Student: What is the target, and where does the binder sit on it?

Tutor: It is an OsmC-like protein from Actinomycetaceae, possibly a single domain of it. An antibody Fv is modelled against a mostly helical site rich in arginine. All structures and outcomes here are computed rather than measured, with each change in binding reflecting how a structure prediction model rates that variant's interface.

Student: The target sequence is: MAQLSARRIGHLHFTAVNDRGASVEIGKGPEQFTPGELMQLAVAGCQALSADSRFEQALGEDYHATFTVSADANREENRFTAFHTALEVEFADMPEEARAALLGRVDRAIERACTVGRTLDHPAPHNLEIRDAAGN

The starting Fv is: VH: QVQLVQSGAEVKKPGASVKVSCKGSGYTFTDSFIHWVRQAPGQRLEWIGEIRPGDGKAKYNQKFKGRVTLTVDISASTAYMELSSLRSEDTAVYYCARERIGNGYFLDIWGQGTLVTVSS VL: DVVMTQSPLSLPVTPGEPASISCRSSQSLVDDAFGIPFNWYLQKPGQSPQLLIYGASKRASGVPDRFSGSGSGTDFTLKISRVEAEDVGVYYCMQAEQVPFTFGQGTKVEIK

Here is the predicted structure of the unmutated complex.
């Protein structure tokens, strides 16, 4: 798994990069995503990407889809309790039986391919090490 | 070592039920689907169903609808296939097999097989 | 159901010669981030099936490089570049695109 890095740019603001030339701004200000927003996008994005090949094959390479995502939170415990993704796809005149079969195949692909969803279904430990940048 | 070990051979009369066990070891049981596949003498492999151990969600070949039930005991790392209303054509070797989630769509480890003989 | 059709069903071979088995599915199998949900299995006499090829073209761990798979969509091929005596058994293709998952009829490979 590729390592991700981020550089502090200023007050409550990090710029993250990957090894493929992509970047994202992390923070609470304008044009920044909060960690909670990135988590929601990771959930919904994983679902949409896991579905993409089958929708493309069935509906064409130019098929039309959008998603929205939201989360429920327990504010007392400061955690998300549920994520809600709506993936809207233009099925055109696809017959209902063919649509149901396609959706069954998509659901199976998501169930097997979506690392983010599987991670949410199973506890994963997380830790933090703080070190001196000068090697001390 | 990763293994699937199945229960022993069974001889049953028509109309009875059989329950075959499949114990996984050497891996995290909930990171995989368990599939059941049978092979009647001289016949091709026939998929019966799959179960996801983490939540017990199962999917079945409709050919067996109403006669097969797949279950798991996570604490024992064991999957079960129960087939009811047995007929002579259910005489077969029954295999369990593992599909690791996230590695592709394939059965990488198979049990040794359980012969179920249905005769009067 | 997706029907998987193998050809030939019987394949007598001389050791050292190549062998080729084809499999056709009645529906297209979709290539995604994990590859095509199409596999080849070998069942040697008296044994459980064993995985040979997954994702249509990827060799399973421990499978010799004389085995290769190819194909996409509905047409798939397994090739053995130089058959050895240990390669005898029944070869099955399998699709995992749609429930129920289905196998081909089997191709019995034997030394002539």
């Amino acid at each position: 798994m590729a390592q991700l890095s981020a550089r502090r740019i200023g007050h409550l603001h990090f710029t993250a990069v990957n090894d493929r030339g992509a970047s994202v701004e992390i923070g609470k200000g304008p044009e920044q995503f909060t960690p909670g927003e990135l988590m929601q996008l990771a959930v919904a994005g994983c679902q949409a990407l896991s579905a993409d090949s089958r929708f493309e094959q069935a509906l064409g390479e130019d098929y039309h889809a959008t998603f929205t995502v939201s989360a429920d939170a327990n504010r007392e415990e400061n955690r998300f309790t549920a994520f809600h993704t709506a993936l809207e796809v233009e099925f055109a005149d696809m017959p209902e039986e063919a649509r149901a079969a396609l959706l069954g195949r998509v659901d199976r692909a998501i169930e097997r391919a979506c690392t983010v969803g599987r991670t949410l279904d199973h506890p994963a430990p997380h830790n933090l090490e703080i070190r001196d940048a000068a090697g001390n | 070592q990763v293994q699937l070990v199945q229960s022993g051979a069974e001889v049953k009369k028509p109309g009875a039920s059989v329950k075959v066990s499949c114990k996984g070891s050497g891996y995290t049981f909930t990171d995989s689907f368990i599939h059941w596949v049978r092979q009647a003498p001289g016949q091709r492999l026939e998929w019966i169903g799959e179960i996801r151990p983490g939540d017990g969600k199962a999917k079945y070949n409709q050919k067996f609808k109403g006669r097969v039930t797949l279950t798991v005991d996570i604490s024992a790392s064991t999957a079960y296939m129960e087939l009811s209303s047995l007929r002579s054509e259910d005489t077969a070797v029954y295999y369990c097999a593992r599909e690791r989630i996230g590695n592709g769509y394939f059965l990488d480890i198979w049990g040794q097989g359980t012969l179920v003989t249905v005769s009067s | 159901d997706v029907v998987m059709t193998q050809s030939p069903l019987s394949l007598p071979v001389t050791p050292g010669e190549p062998a080729s088995i084809s499999c056709r599915s009645s529906q297209s199998l979709v290539d995604d981030a994990f590859g095509i949900p199409f596999n080849w299995y070998l069942q040697k006499p008296g044994q459980s099936p064993q995985l040979l090829i997954y994702g249509a073209s990827k060799r399973a761990s421990g499978v010799p490089d004389r085995f290769s798979g190819s194909g996409s969509g509905t047409d798939f091929t397994l090739k053995i570049s130089r058959v050895e005596a240990e390669d005898v058994g029944v070869y099955y293709c399998m699709q995992a695109e749609q429930v129920p998952f289905t196998f081909g009829q089997g191709t019995k490979v034997e030394i002539k």

How do we tell their residues apart?

Tutor: HC and LC mark the binder's heavy and light chains, each numbered sequentially rather than by an antibody scheme. Residues with no chain label belong to the target.

Student: What happens with HC F33Y and LC V30H?

Tutor: By the model, this design is far less likely to bind than the start. HC F33 originally rests against E111 and R112, and LC V30 against S53, R54 and Q57. Both replacements are larger and more polar, but the variant cannot be placed reliably, so its contacts are unknown.

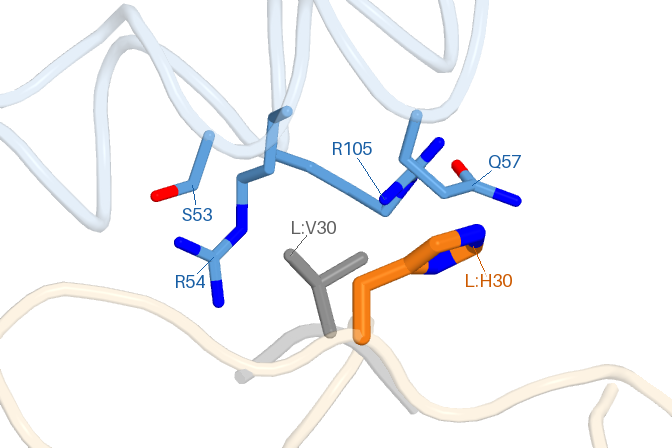
LC V30H is laid onto the earlier pose near S53, R54, Q57 and R105, with the old side chain gray, the new one orange and target residues blue. In every panel, a dashed line is a polar contact in that particular model; the text counts only contacts that most of the models share.

Student: And HC E50D with LC E97W?

Tutor: The predicted effect is strongly negative. HC E50 forms a salt bridge with R112, while LC E97 pairs with R54 and R105. Aspartate shortens the reach and tryptophan removes a charge. Either might matter, though there is no dependable pose to inspect.

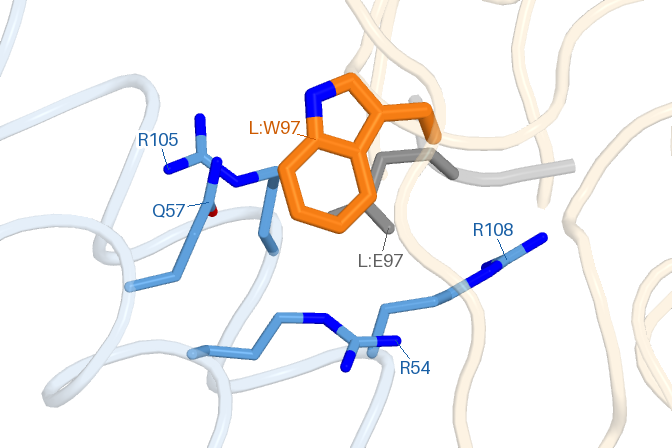
LC E97W is shown with target R54, Q57, R105 and R108.

Student: What about LC V30Q alone?

Tutor: Binding becomes much less likely in the model, so the start remains the best design so far. No trustworthy pose emerges, but this substitution is enough for the loss. Perhaps the surface at S53, R54 and Q57 suits compact valine better than a long polar chain.

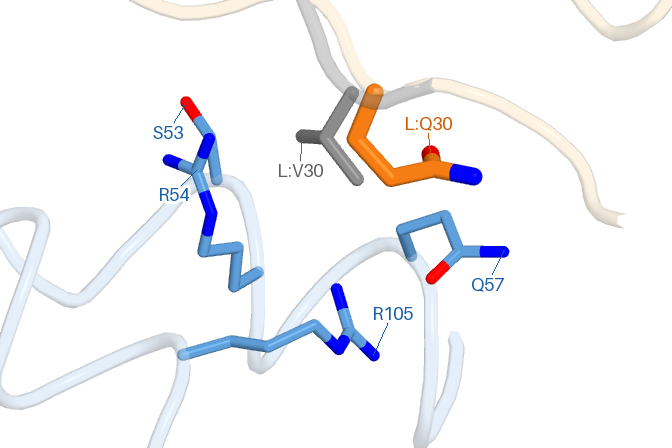
LC V30Q is overlaid on the earlier pose beside target S53, R54, Q57 and R105.

Student: How do LC A33R and LC F101Y fare?

Tutor: The predicted effect is positive, and both carry forward. LC A33 has no consistent contact, whereas arginine reaches far enough to hydrogen bond with T115 and the backbone of A113. LC Y101 lies against R108, as phenylalanine does. Elsewhere, HC D31 loses its salt bridge with R118. The new hydrogen bonds may help, but the substitutions cannot be credited separately.

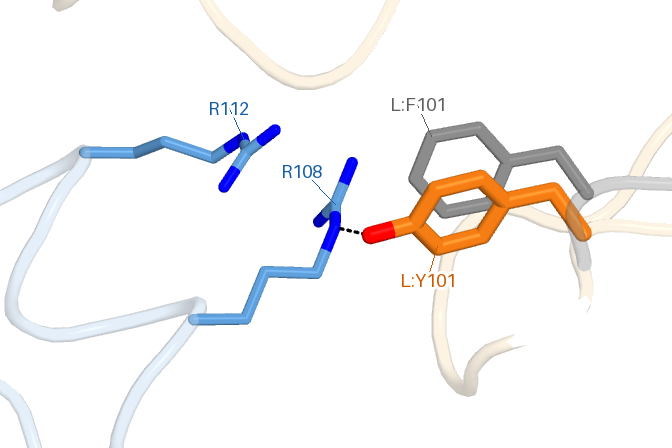
LC F101Y is shown with target R108 and R112.

Student: What comes of LC D32Y with LC A96Q?

Tutor: This design is far less likely to bind than the best design so far, by the model. Tyrosine removes the charge that pairs LC D32 with R54, and glutamine adds bulk where the LC A96 backbone hydrogen bonds to R108. Both are plausible costs, but the new placement is too uncertain to tell.

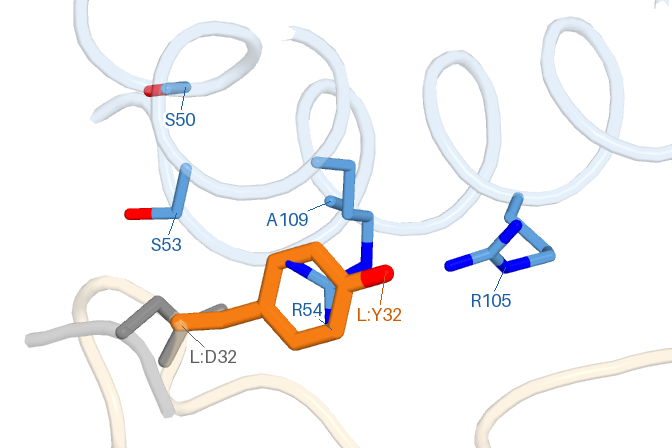
LC D32Y is laid onto the earlier pose near target S50, S53, R54, R105 and A109.

Student: And HC K59D with HC N103K?

Tutor: The model makes this design more likely to bind, and both substitutions stay. HC K59 pairs with D107 and E111 but sits near the like charge of R112; aspartate pairs with R108 instead. HC E50 also gains a salt bridge to R108, LC V99 settles against that arginine, and HC D31 regains R118. Meanwhile, HC Y105 and the LC A96 backbone lose their contacts with R108. The charge reversal may suit these arginines, though HC position 103 could contribute despite making no steady contact before or after.

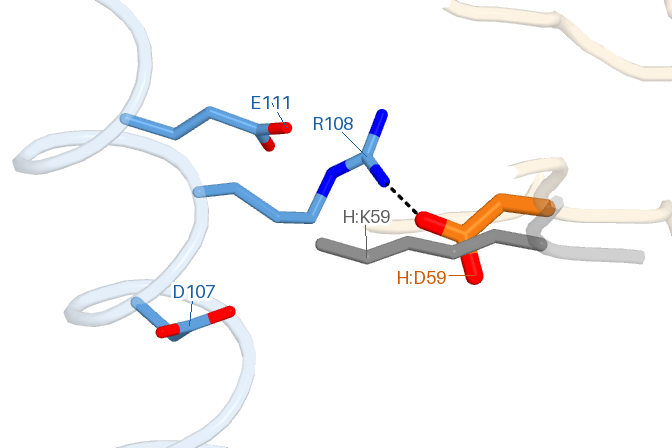
HC K59D is shown with target D107, R108 and E111.

Student: What do HC F33W and HC D59Y do?

Tutor: Their predicted effect is negative. Tryptophan keeps the phenylalanine's contact with R112 but not with E111. Tyrosine leans on R108 and hydrogen bonds to D107, giving up the aspartate's salt bridge. Those losses may outweigh the gains, even though HC E50 is no longer close to the like charge of E111.

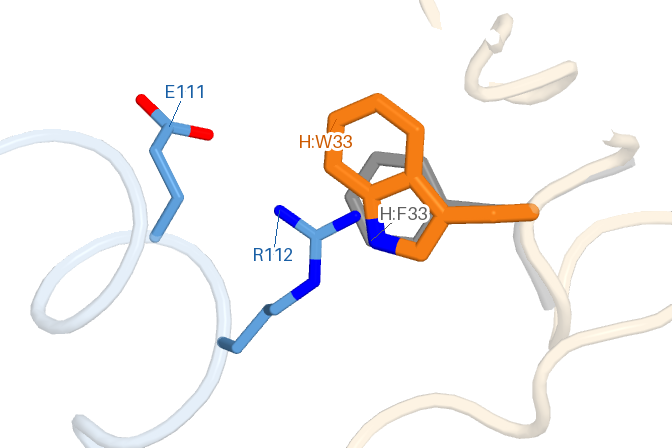
HC F33W appears beside target E111 and R112.

Student: What about LC F34L by itself?

Tutor: It is more likely to bind, by the model, and becomes the best design so far. Leucine sits against R112 and A113 just as phenylalanine does. It may fit that surface more comfortably, but the contacts do not explain the gain.

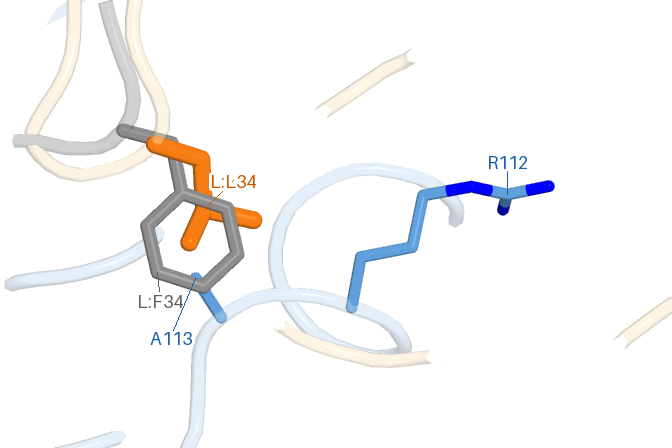
LC F34L appears beside target R112 and A113.

Student: How about HC K57D with LC L34V?

Tutor: Here the predicted effect is large and negative. HC K57 forms salt bridges with D107 and E111; aspartate forfeits them and puts a negative charge near E111, a likely source of repulsion. Valine still touches R112 and A113. However, LC R33 leaves the A113 backbone for L49 and S50, and LC V30 loses R54, so the charge reversal may not be the whole cause.

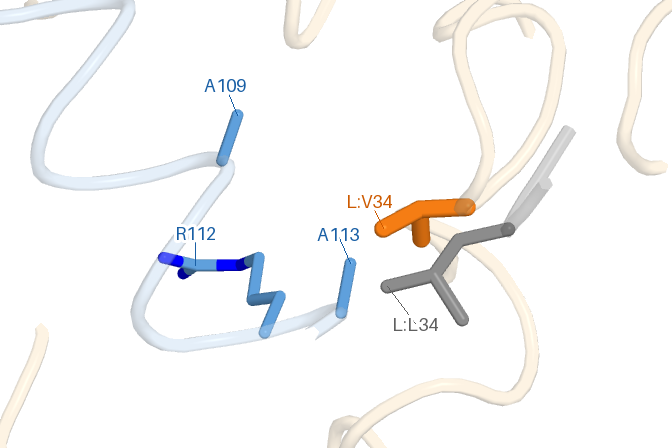
LC L34V is shown with target A109, R112 and A113.

Student: And LC V30L with LC E97Y?

Tutor: The model rates that pair much less likely to bind. Leucine stays against Q57 and makes a backbone hydrogen bond to R54, but loses valine's close fit with S53 and R54. Tyrosine lies along R54 and R105 and hydrogen bonds to Q57 and R105. These neutral contacts may be a poor exchange for glutamate's salt bridges.

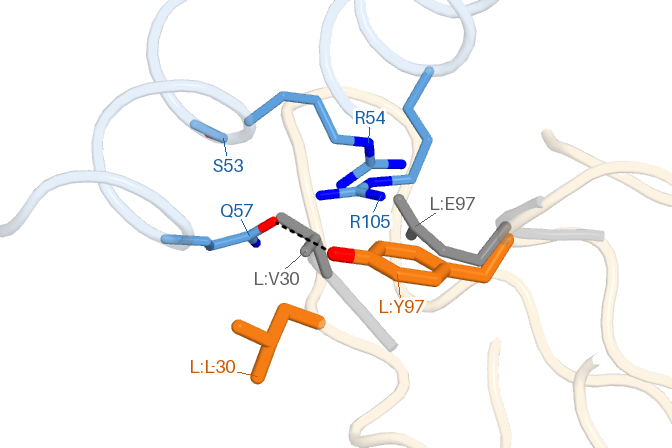
LC E97Y and LC V30L are shown with target S53, R54, Q57 and R105.

Student: What happens with HC R52L and LC R33E?

Tutor: The effect is predicted to be negative. HC R52 rests against E111 and forms a salt bridge with it, whereas leucine only grazes it. LC E33 trades the hydrogen bond to the A113 backbone for one to S50, while still touching A113. HC D55 also ends up near E111, so that acid plausibly suffers from losing a partner and gaining a like charge.

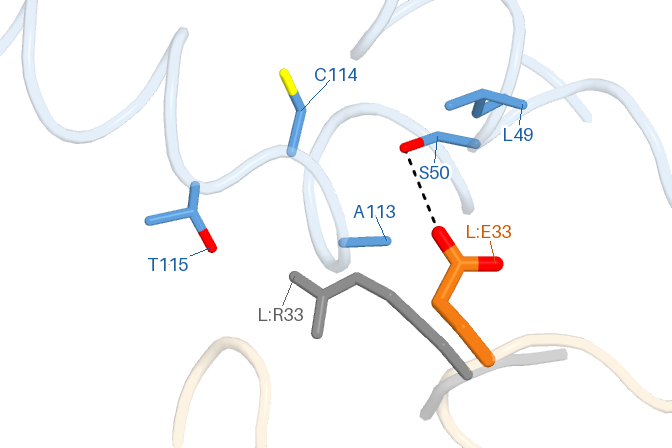
LC R33E appears with target L49, S50, A113, C114 and T115.

Student: What of LC V30L with LC Y101F?

Tutor: This design is far less likely to bind, according to the model. Leucine touches the same residues as valine here. Phenylalanine lacks the hydroxyl of LC Y101, which in the best design so far both hydrogen bonds to R108 and lies against it, and the ring loses steady contact. HC K57 also loses E111. A looser hold on R108 may contribute, but leucine is not cleared.

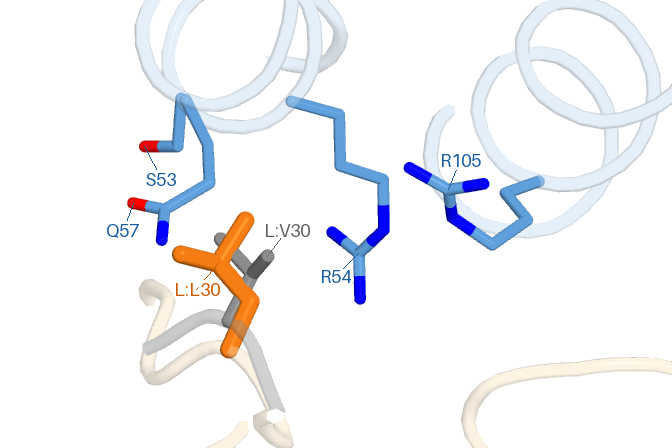
LC V30L is shown with target S53, R54, Q57 and R105.

Student: How do HC D31W and HC D59W fare?

Tutor: Their predicted effect is strongly negative. The aspartates pair with R118 and R108, respectively. HC W31 merely brushes R118 and H122, HC W59 hardly meets R108, and HC K57 loses its salt bridge with E111. Large rings appear to offer little in place of the charges.

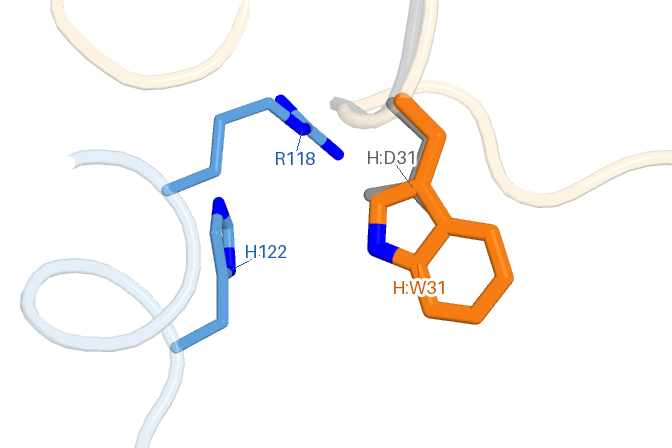
HC D31W appears beside target R118 and H122.

Student: And LC V30L with LC R33V?

Tutor: Predicted binding is much less likely. Leucine keeps R54 and Q57 but loses S53. LC V33 scarcely reaches A113, and its side chain cannot hydrogen bond to the backbone there. Either substitution could account for the drop.

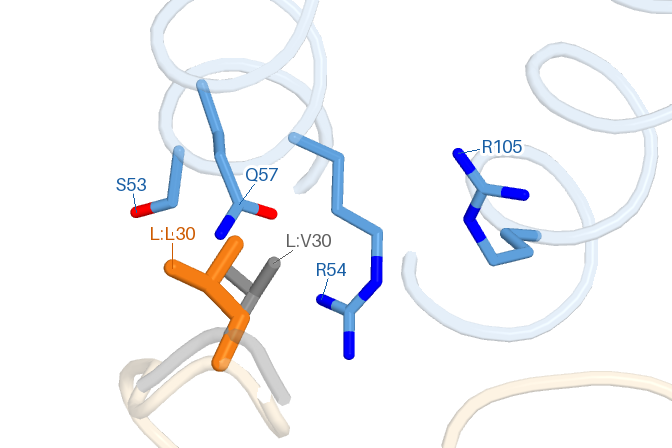
LC V30L is drawn among target S53, R54, Q57 and R105.

Student: What do LC E97N and LC Y101F do together?

Tutor: They have a large negative predicted effect. Neutral asparagine only skims R54 and R105, where glutamate forms salt bridges. Phenylalanine gives up R108 for a faint touch on R112, and HC E50 loses R108 too. Leaving these arginines less well partnered is a likely explanation.

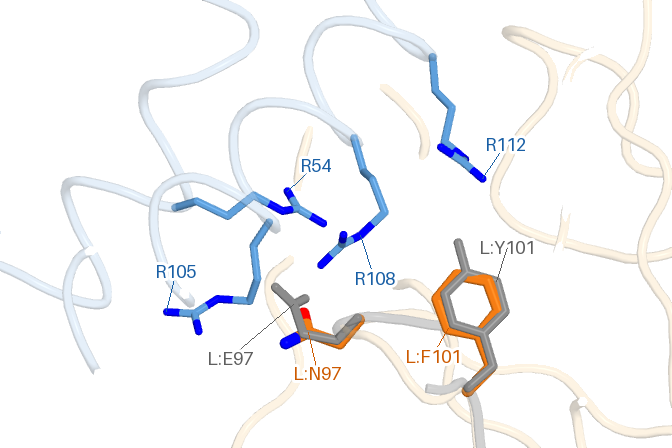
LC E97N and LC Y101F are shown with target R54, R105, R108 and R112.

Student: What about LC R33K with LC E97D?

Tutor: By the model, it is less likely to bind than the best design so far. Lysine keeps the hydrogen bond to the A113 backbone and adds one to T115, and the LC S28 backbone gains one to Q57. Aspartate keeps the salt bridges with R54 and R105 but no longer lies along R105. With both charges preserved, side chain length may matter, though the contacts give no clear answer.

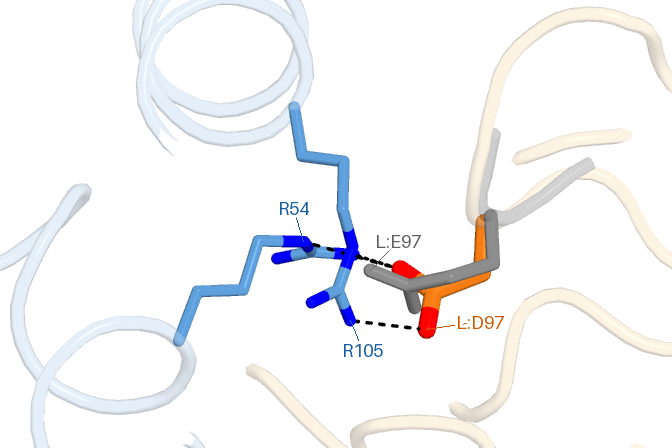
LC E97D appears beside target R54 and R105.

Student: Which design comes out best overall?

Tutor: The one carrying HC K59D, HC N103K, LC A33R, LC F34L and LC F101Y. The model finds it far more likely to bind than the start, and is confident of its interface.

Its sequence is: VH: QVQLVQSGAEVKKPGASVKVSCKGSGYTFTDSFIHWVRQAPGQRLEWIGEIRPGDGKADYNQKFKGRVTLTVDISASTAYMELSSLRSEDTAVYYCARERIGKGYFLDIWGQGTLVTVSS VL: DVVMTQSPLSLPVTPGEPASISCRSSQSLVDDRLGIPFNWYLQKPGQSPQLLIYGASKRASGVPDRFSGSGSGTDFTLKISRVEAEDVGVYYCMQAEQVPYTFGQGTKVEIK

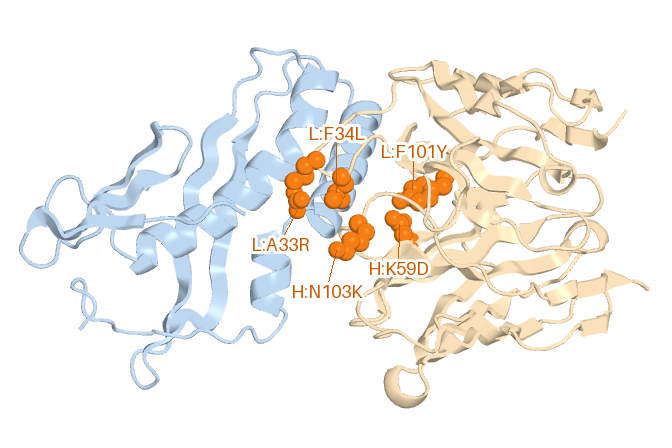
The whole final complex is shown with the target pale blue, the binder pale orange and side chains that differ from the start as orange spheres.

Student: So what does this target want from a binder?

Tutor: The predictions favor acids facing its arginines: LC D32 at R54, LC E97 at R54 and R105, HC D59 and HC E50 at R108, HC E50 and HC E99 at R112, and HC D31 at R118. The acidic patch of D107 and E111 calls for positive partners, supplied by HC K57 and HC R52.

Around those charges, they favor compact LC V30 against S53, R54 and Q57, and leucine over phenylalanine at LC position 34. The best design also has a long hydrogen bond donor, LC R33, at the A113 backbone, a hydroxyl-bearing ring, LC Y101, at R108, and HC F33 across E111 and R112.

They argue against enlarging LC V30, replacing paired charges with aromatic or other neutral side chains, and adding acids near E111. Even designs that shorten a glutamate to aspartate fare worse. Only LC V30Q and LC F34L are assessed alone, so the other preferences are inferences from paired substitutions and modelled contacts.